# Shaping a nanobody interface against a DUF2249 protein

The target is a DUF2249 domain-containing protein from Pseudomonadota.

Target sequence: MAPAWLEDGIAHIDVRSLPPPEPLVAILRRIRELRTGDSLIVHHNRVPVLLFPELAEIGWEAEQIPAPAGEVRLLLRAAP

Starting nanobody, numbered sequentially along the chain: QWQLVESGGGLVQAGGSLRLSCTASGFTLEDASVAWYRQTAGNEREWVAFIRRDGSTKYAKSVKGRFTISRDNAKNTVYLQMNSLKPEDTAVYYCATELYDPRYGRAYNYWGQGTPVTVSS

Computed backbone of the complex, before any changes:
């Protein structure tokens, strides 16, 4: 079970403890729960090189944003 | 020792073709999903083609219809056939995969060294 929460109205999910393919599954499931126009912040332990093509399939994109050492943080949103 | 090695890059005229190879040693690509990425100077790497372990494929819009990813399990190799090349395809091309290590409870990225492609006008 990946921790999921809201912070300042923005959805978050932490997938760092999950073995593949569970991070990808958890992220995509979380996206399905969001309202139109919502973003998702993903807390990951590596750049998820297999996620980006999967996001493109559902019309989403990701941007890496600043994070503490040892964390990779991504802002996910619907592509324009 | 687990590694990916790209080959097949070079100089080509616009409209030309190249075939890139990504060969694994120390592990099998048969059970792996593999992505091709490219990187231009001053930019982040971006995915261009993706093959899942079940053989299904996806392509970035900028290359769809021109690039084809395929797998040859007998040679432990994934290919990127690049046709109708444009100067904007100039980049260093990398193959990448994720491998899970149950001893540490996490996955790690594996990248090749990159193979440069230059498309001249």
């Amino acid at each position: 079970m990946a921790p999921a929460w809201l912070e300042d109205g923005i959805a978050h999910i932490d997938v760092r403890s999950l073995p593949p393919p569970e991070p990808l599954v958890a992220i995509l499931r979380r996206i399905r729960e969001l309202r139109t126009g919502d973003s998702l912040i993903v807390h990951h332990n590596r750049v998820p090189v297999l996620l980006f093509p999967e996001l493109a399939e559902i019309g989403w994109e990701a941007e890496q944003i600043p994070a503490p050492a040892g964390e990779v943080r991504l802002l996910l949103r619907a592509a324009p | 020792q687990w590694q990916l090695v790209e080959s097949g890059g070079g100089l080509v005229q616009a409209g030309g073709s190249l075939r890139l190879s990504c060969t694994a040693s120390g592990f099998t690509l048969e059970d792996a999903s593999v992505a091709w990425y490219r990187q231009t100077a001053g930019n982040e790497r971006e995915w261009v083609a993706f093959i899942r372990r079940d053989g299904s494929t996806k392509y970035a819009k900028s290359v769809k219809g021109r690039f084809t990813i395929s797998r040859d399990n007998a040679k432990n190799t994934v290919y990127l056939q690049m046709n109708s090349l444009k100067p904007e395809d100039t980049a260093v091309y990398y193959c990448a995969t994720e491998l899970y290590d149950p001893r540490y409870g996490r996955a790690y990225n594996y990248w090749g060294q990159g193979t440069p492609v230059t498309v001249s006008s």

All structures and changes in binding described here come from computation, not experiment.

## CDR2 and the target helix

The first variant, Phe50Trp, is a poorer predicted binder than the starting design, which remains the current lead. In CDR2, Phe50 lies against target Leu50 and the helix residues Pro53 and Glu54. Tryptophan keeps the helix contacts but loses Leu50, while framework Trp47 loses target Phe52 and Ala56. The larger ring probably disturbs how the two aromatic side chains share this surface.

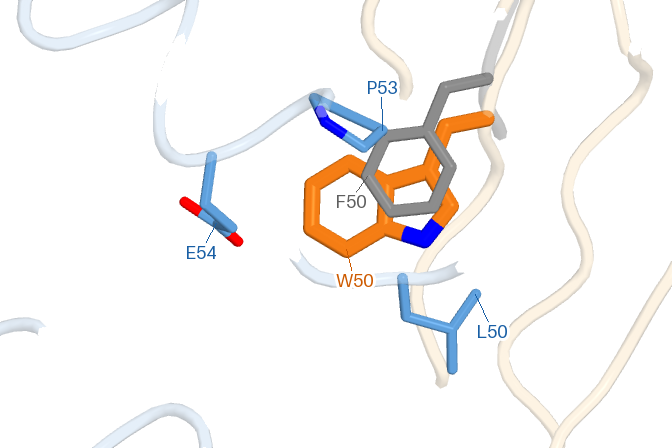
Phe50Trp, with the old side chain in gray, the new one in orange, and target Leu50, Pro53 and Glu54 in blue. Throughout, dashed lines are the polar contacts of just the one model drawn; the text counts only contacts that most of the models share.

Arg52Thr also gives a poorer predicted binder. Arg52 of CDR2 forms a salt bridge with target Glu54, whereas the short, neutral threonine makes no lasting contact. Binder Phe50 loses its hold on Glu54 as well.

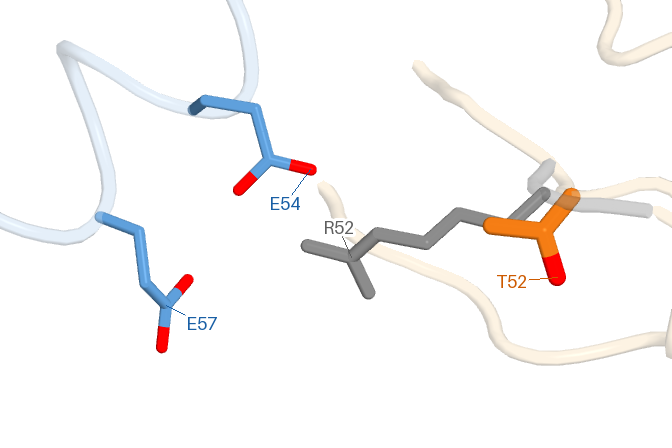
Arg52Thr beside target Glu54 and Glu57.

Phe50Ile + Tyr100Val + Ala107Trp is a much poorer predicted binder. Isoleucine retains only target Pro53. In CDR3, valine gives up the tyrosine's packing on target Pro19 and Pro20, while Trp107 covers those prolines but loses the alanine's contact with target Arg46. Flat rings pack well on proline, so removing two may be costly, although no single substitution can be blamed.

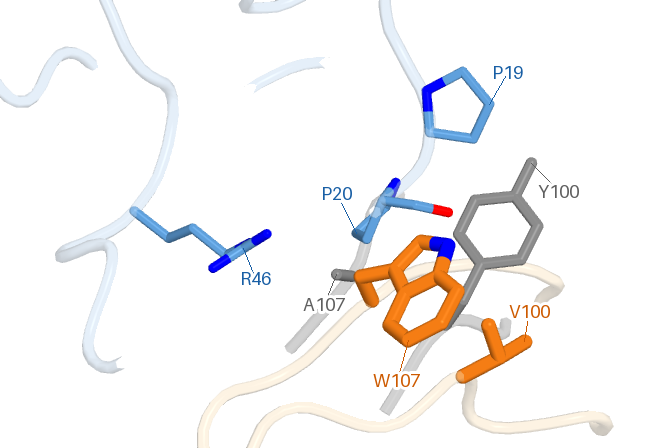
Ala107Trp and Tyr100Val near target Pro19, Pro20 and Arg46.

With Arg52Trp, the nanobody becomes a far poorer predicted binder. Tryptophan packs against target Glu54 and hydrogen-bonds to it, but the salt bridge disappears, as does the contact between binder Phe50 and that glutamate. Together with the threonine result, this suggests that the position needs a positive charge on a long, flexible side chain.

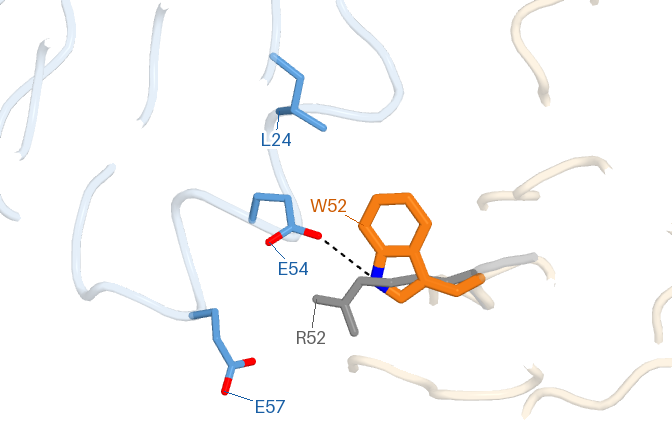
Arg52Trp with target Leu24, Glu54 and Glu57.

## CDR3 and the target loops

Arg106Lys is neither a better nor a poorer predicted binder, and it is set aside. Arg106 of CDR3 rests on target Asn45 and hydrogen-bonds to its backbone. Lysine does neither, so these interactions appear to contribute little.

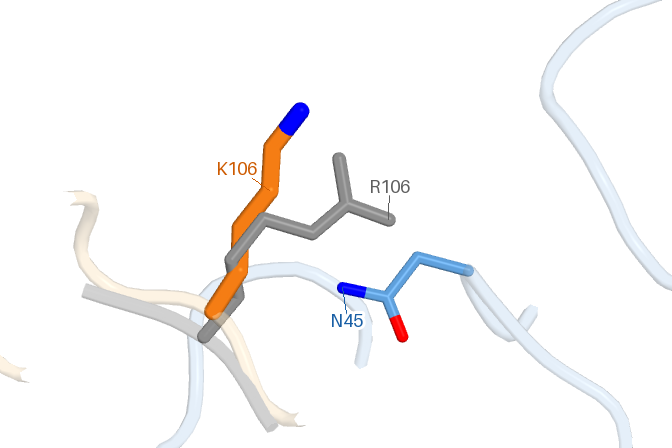
Arg106Lys beside target Asn45.

Ser33Thr + Glu98Val + Tyr108Phe is about as good a predicted binder as the current lead, which stays in place. Glu98 of CDR3 forms a salt bridge with target Arg46 and lies against target Val49 and Leu50; valine simply packs on Arg46 and Leu50. Binder position 33 still meets target Leu50, and position 108 still only grazes target Arg46. Nonpolar packing may offset the lost charge pair, but the accompanying substitutions leave this uncertain.

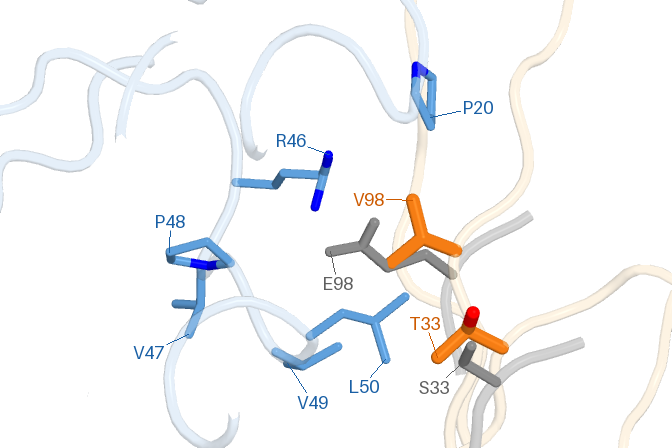
Glu98Val and Ser33Thr with target Pro20 and the loop from Arg46 to Leu50.

Ala107Gly yields a better predicted binder and becomes the current lead. Alanine sits against target Pro20 and Arg46, which glycine hardly reaches. Binder Asn109 gains a hydrogen bond to Arg46, while binder Arg106 lets go of target Asn45. Removing the methyl group, or freeing the backbone, plausibly lets CDR3 settle more favorably around the target arginine.

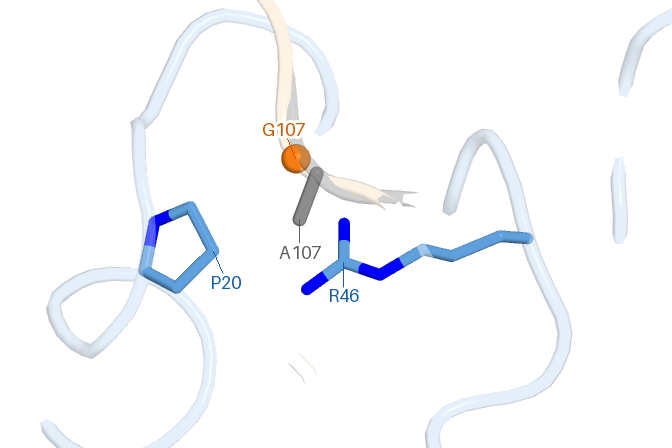
Ala107Gly near target Pro20 and Arg46.

Built on this new lead, Phe50Leu + Tyr108Trp + Asn109Trp is a much poorer predicted binder. Like isoleucine before it, leucine at binder position 50 keeps only target Pro53. Trp108 stays at the margin. Trp109 preserves packing on target Arg46 and Val49 but loses the asparagine's hydrogen bonds to Arg46 and the backbone of target Val47. The losses at either 50 or 109 could account for the decline.

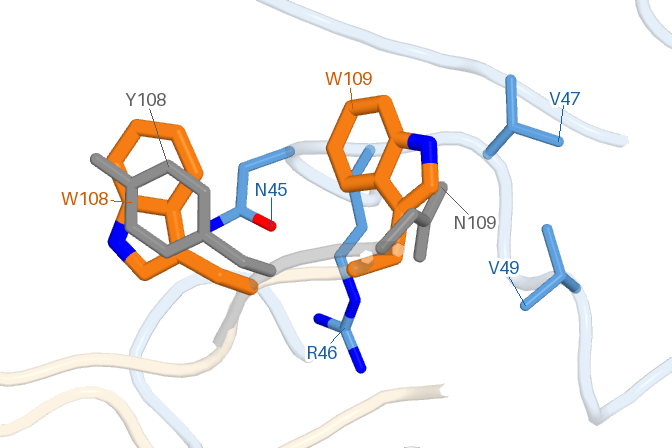
Asn109Trp and Tyr108Trp with target Asn45, Arg46, Val47 and Val49.

Asn109His alone makes a far poorer predicted binder. The complex cannot be modelled reliably, so the histidine's contacts are unknown. A reasonable inference is that asparagine's small amide fits against target Arg46 and the Val47 backbone in a way that rings cannot copy.

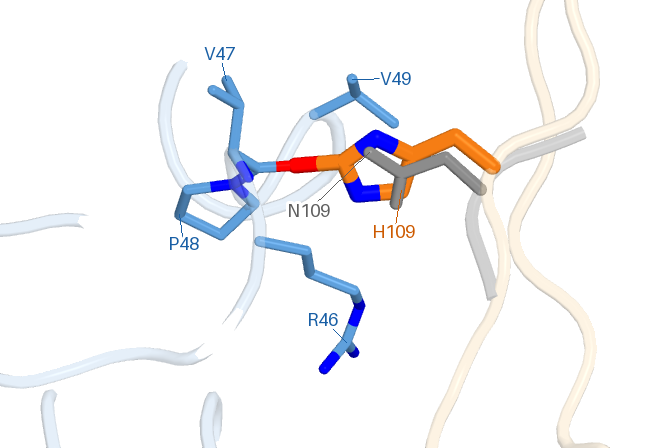
Asn109His beside the target loop from Arg46 to Val49.

A much poorer predicted binder also results from Glu98Phe. The ring contacts target Pro20, Arg46 and Leu50, but forfeits the glutamate's salt bridge to Arg46 and its hydrogen bond to the target Val49 backbone. Binder Asn109 loses its bond to Arg46 too. Since valine was tolerated in combination, bulk may matter here as much as charge.

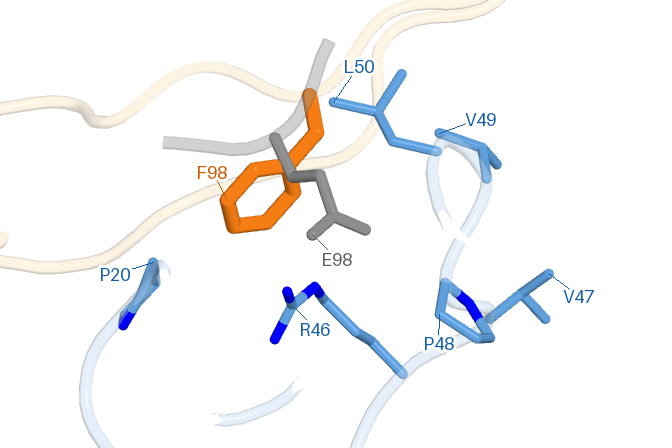
Glu98Phe among target Pro20, Arg46, Val49 and Leu50.

## The helix edge and the center of the interface

Lys58Leu is a better predicted binder and is carried forward with Gly107. Lys58 of CDR2 packs against target Glu57 and forms a salt bridge with it. Leucine keeps the packing and adds target Pro53. An exposed salt bridge competes with water and is often worth little, so covering the nonpolar proline is probably the more useful interaction.

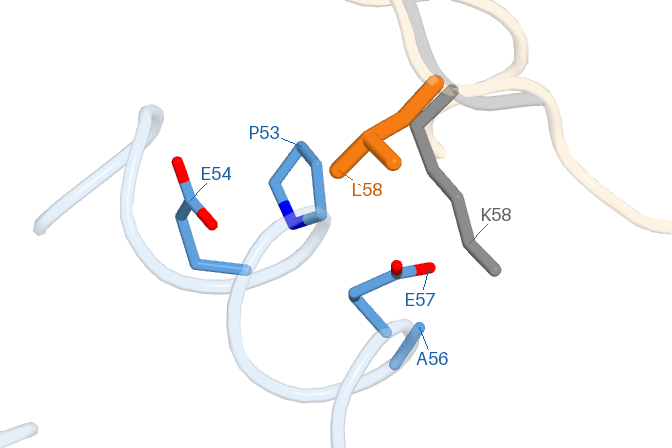
Lys58Leu against target Pro53, Glu54, Ala56 and Glu57.

Ala35Arg turns the current lead into a far poorer predicted binder. Ala35 of CDR1 just brushes target Val49 and Leu50, and the arginine variant has no trustworthy modelled arrangement. A long, charged side chain probably finds neither room nor a partner beside these hydrophobic residues.

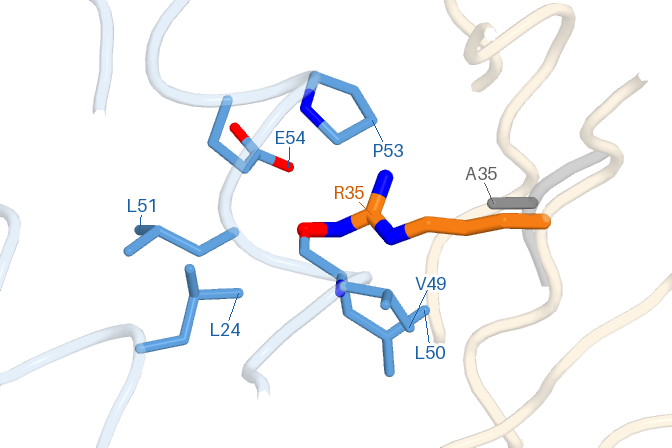
Ala35Arg with target Leu24, Val49, Leu50 and nearby residues.

## The CDR loops around the target's prolines

Ser33Ala + Arg106Ser + Gly107Ser is a poorer predicted binder. Binder positions 33 and 106 have little contact before or after. Ser107 restores the packing on target Pro20 and Arg46 that alanine once made, and binder Glu98 stops packing on Arg46. This fits a preference for glycine at 107, though the variant does not isolate it.

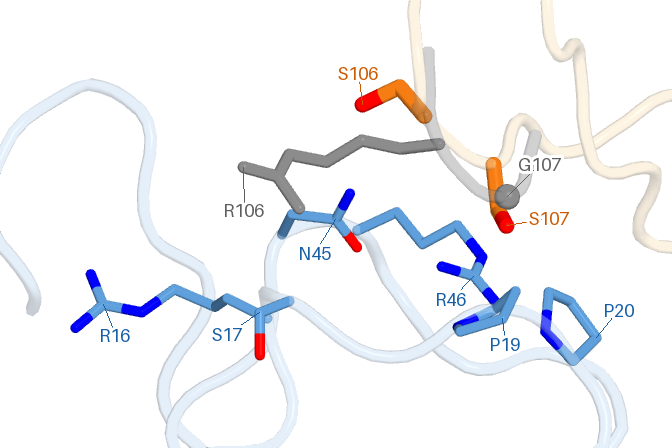
Gly107Ser and Arg106Ser near target Pro19, Pro20, Asn45 and Arg46.

Gly105Asn gives a comparable predicted binder and is not kept. Asparagine reaches target Pro19 from a CDR3 position that had no stable contact. Binder Glu98 and Tyr100 pick up target Pro20, but Glu98 loses target Pro48 and Val49, so the gains and losses may cancel.

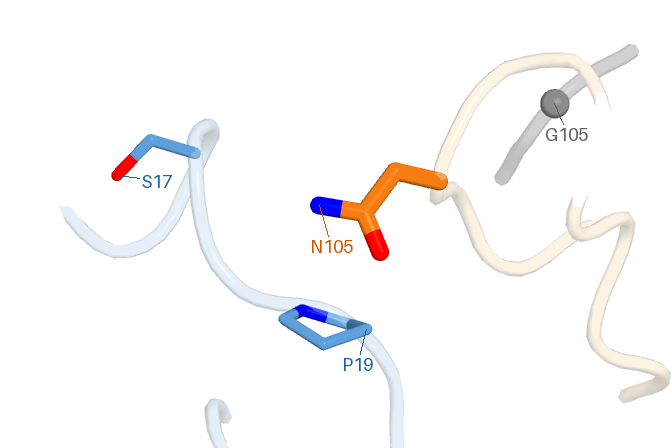
Gly105Asn near target Ser17 and Pro19, with the old binder laid onto the new pose.

Arg53Ile is likewise no better or poorer as a predicted binder, leaving the lead unchanged. Arg53 of CDR2 only skims target Pro21, and isoleucine has no persistent contact, so little seems to be at stake.

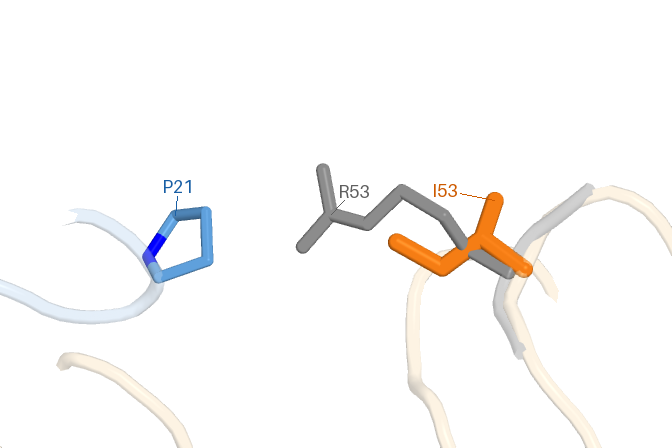
Arg53Ile beside target Pro21.

Ala35Tyr + Arg53Leu + Glu98Leu produces a much poorer predicted binder, with no dependable structure from which to read contacts. In the current lead, Glu98 pairs with target Arg46 and hydrogen-bonds to the backbone of target Val49 and Leu50, polar work that a leucine side chain cannot do. Tyrosine may also crowd binder position 35, as suspected for arginine. These effects cannot be separated.

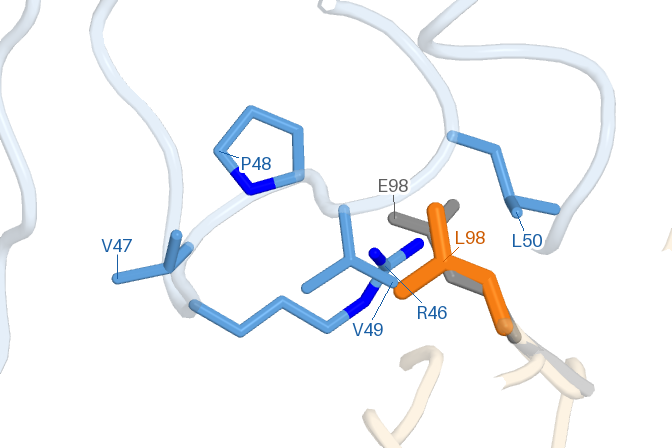
Glu98Leu by target Arg46 to Leu50, with the variant laid onto the earlier design's pose.

Ser33Phe + Thr97Met + Tyr108Arg is a better predicted binder, and all three substitutions enter the current lead. In CDR1, Ser33 scarcely meets target Leu50, whereas phenylalanine packs on target Pro21 and Leu24. CDR3 positions 97 and 108 remain peripheral, but binder Glu98 gains packing on target Pro20 and binder Asn109 on target Arg46. The new hydrophobic contact is one possible cause, and a subtle adjustment of CDR3 is another.

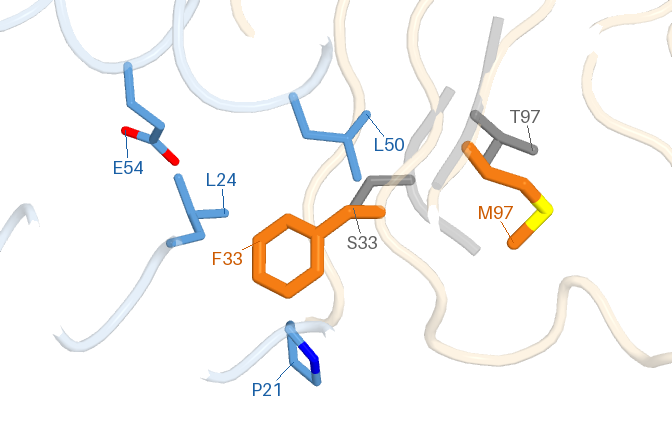
Ser33Phe and Thr97Met with target Pro21, Leu24, Leu50 and Glu54.

In this background, Arg53Ile again gives an essentially equal predicted binder and is left out. Arginine lightly touches target Pro21 and Val25, and isoleucine only Pro21, consistent with a position on the rim.

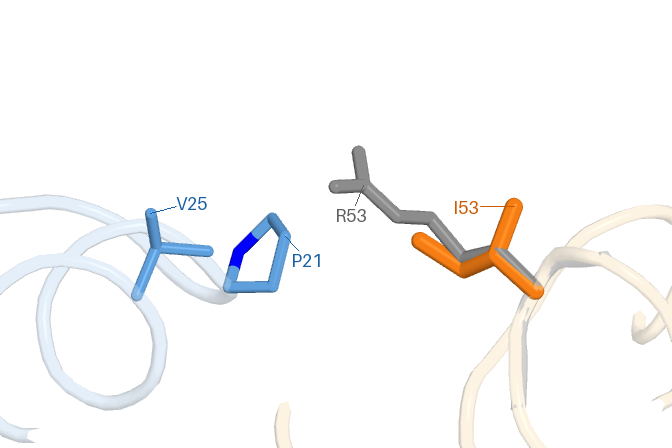
Arg53Ile near target Pro21 and Val25.

The reversion Phe33Ser is about as good a predicted binder as the current lead, which retains Phe33. Serine gives up the packing on target Pro21 and Leu24, and binder Asn109 no longer packs on target Arg46. The ring therefore seems unnecessary for the earlier gain. Met97, Arg108 or both may be responsible, although their sparse contacts do not explain how.

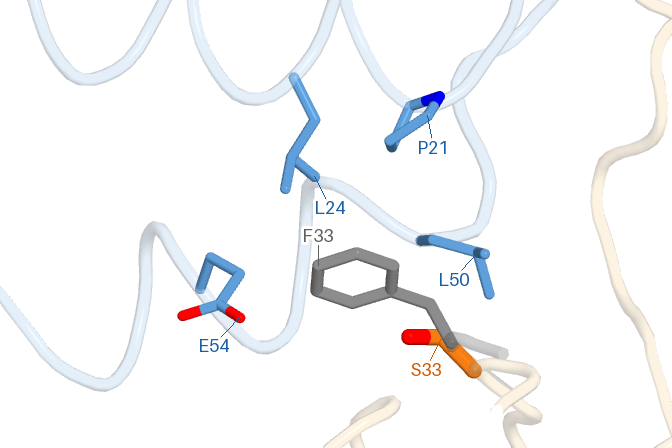
Phe33Ser with target Pro21, Leu24, Leu50 and Glu54.

## The whole interface

The best design is Ser33Phe + Lys58Leu + Thr97Met + Ala107Gly + Tyr108Arg. It is a far better predicted binder than the starting nanobody, and its interface is modelled with confidence.

Final sequence: QWQLVESGGGLVQAGGSLRLSCTASGFTLEDAFVAWYRQTAGNEREWVAFIRRDGSTLYAKSVKGRFTISRDNAKNTVYLQMNSLKPEDTAVYYCAMELYDPRYGRGRNYWGQGTPVTVSS

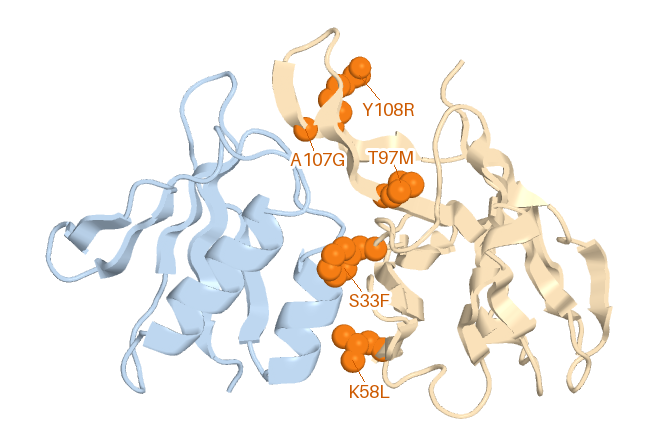
The final complex, with the target in pale blue, the binder in pale orange and the side chains that differ from the start as orange spheres.

Along the target helix, the predictions favor nonpolar packing beside a well-placed positive charge. Binder Trp47 covers target Phe52, Pro53 and Ala56, and binder Phe50 spans target Leu50, Pro53 and Glu54. Arginine is preferred at binder position 52, where it pairs with target Glu54, and leucine is preferred to lysine at 58.

Along the target loop from Arg46 to Leu50, they favor the polar side chains of binder Glu98 and Asn109, with glycine at 107, although valine at 98 is tolerated in one combination. Framework Tyr37 and Trp111 contact target Val49 but, like Trp47, are never varied. Binder Tyr100 rests on target Pro19 and is replaced only in combination. Met97 and Arg108 are worth keeping together, while binder positions 33, 53, 105 and 106 allow some variation.

The predictions argue against large side chains at binder position 35, rings at 98 or 109, loss of the charge at 52, and either a larger ring or, less certainly, an aliphatic side chain in place of Phe50.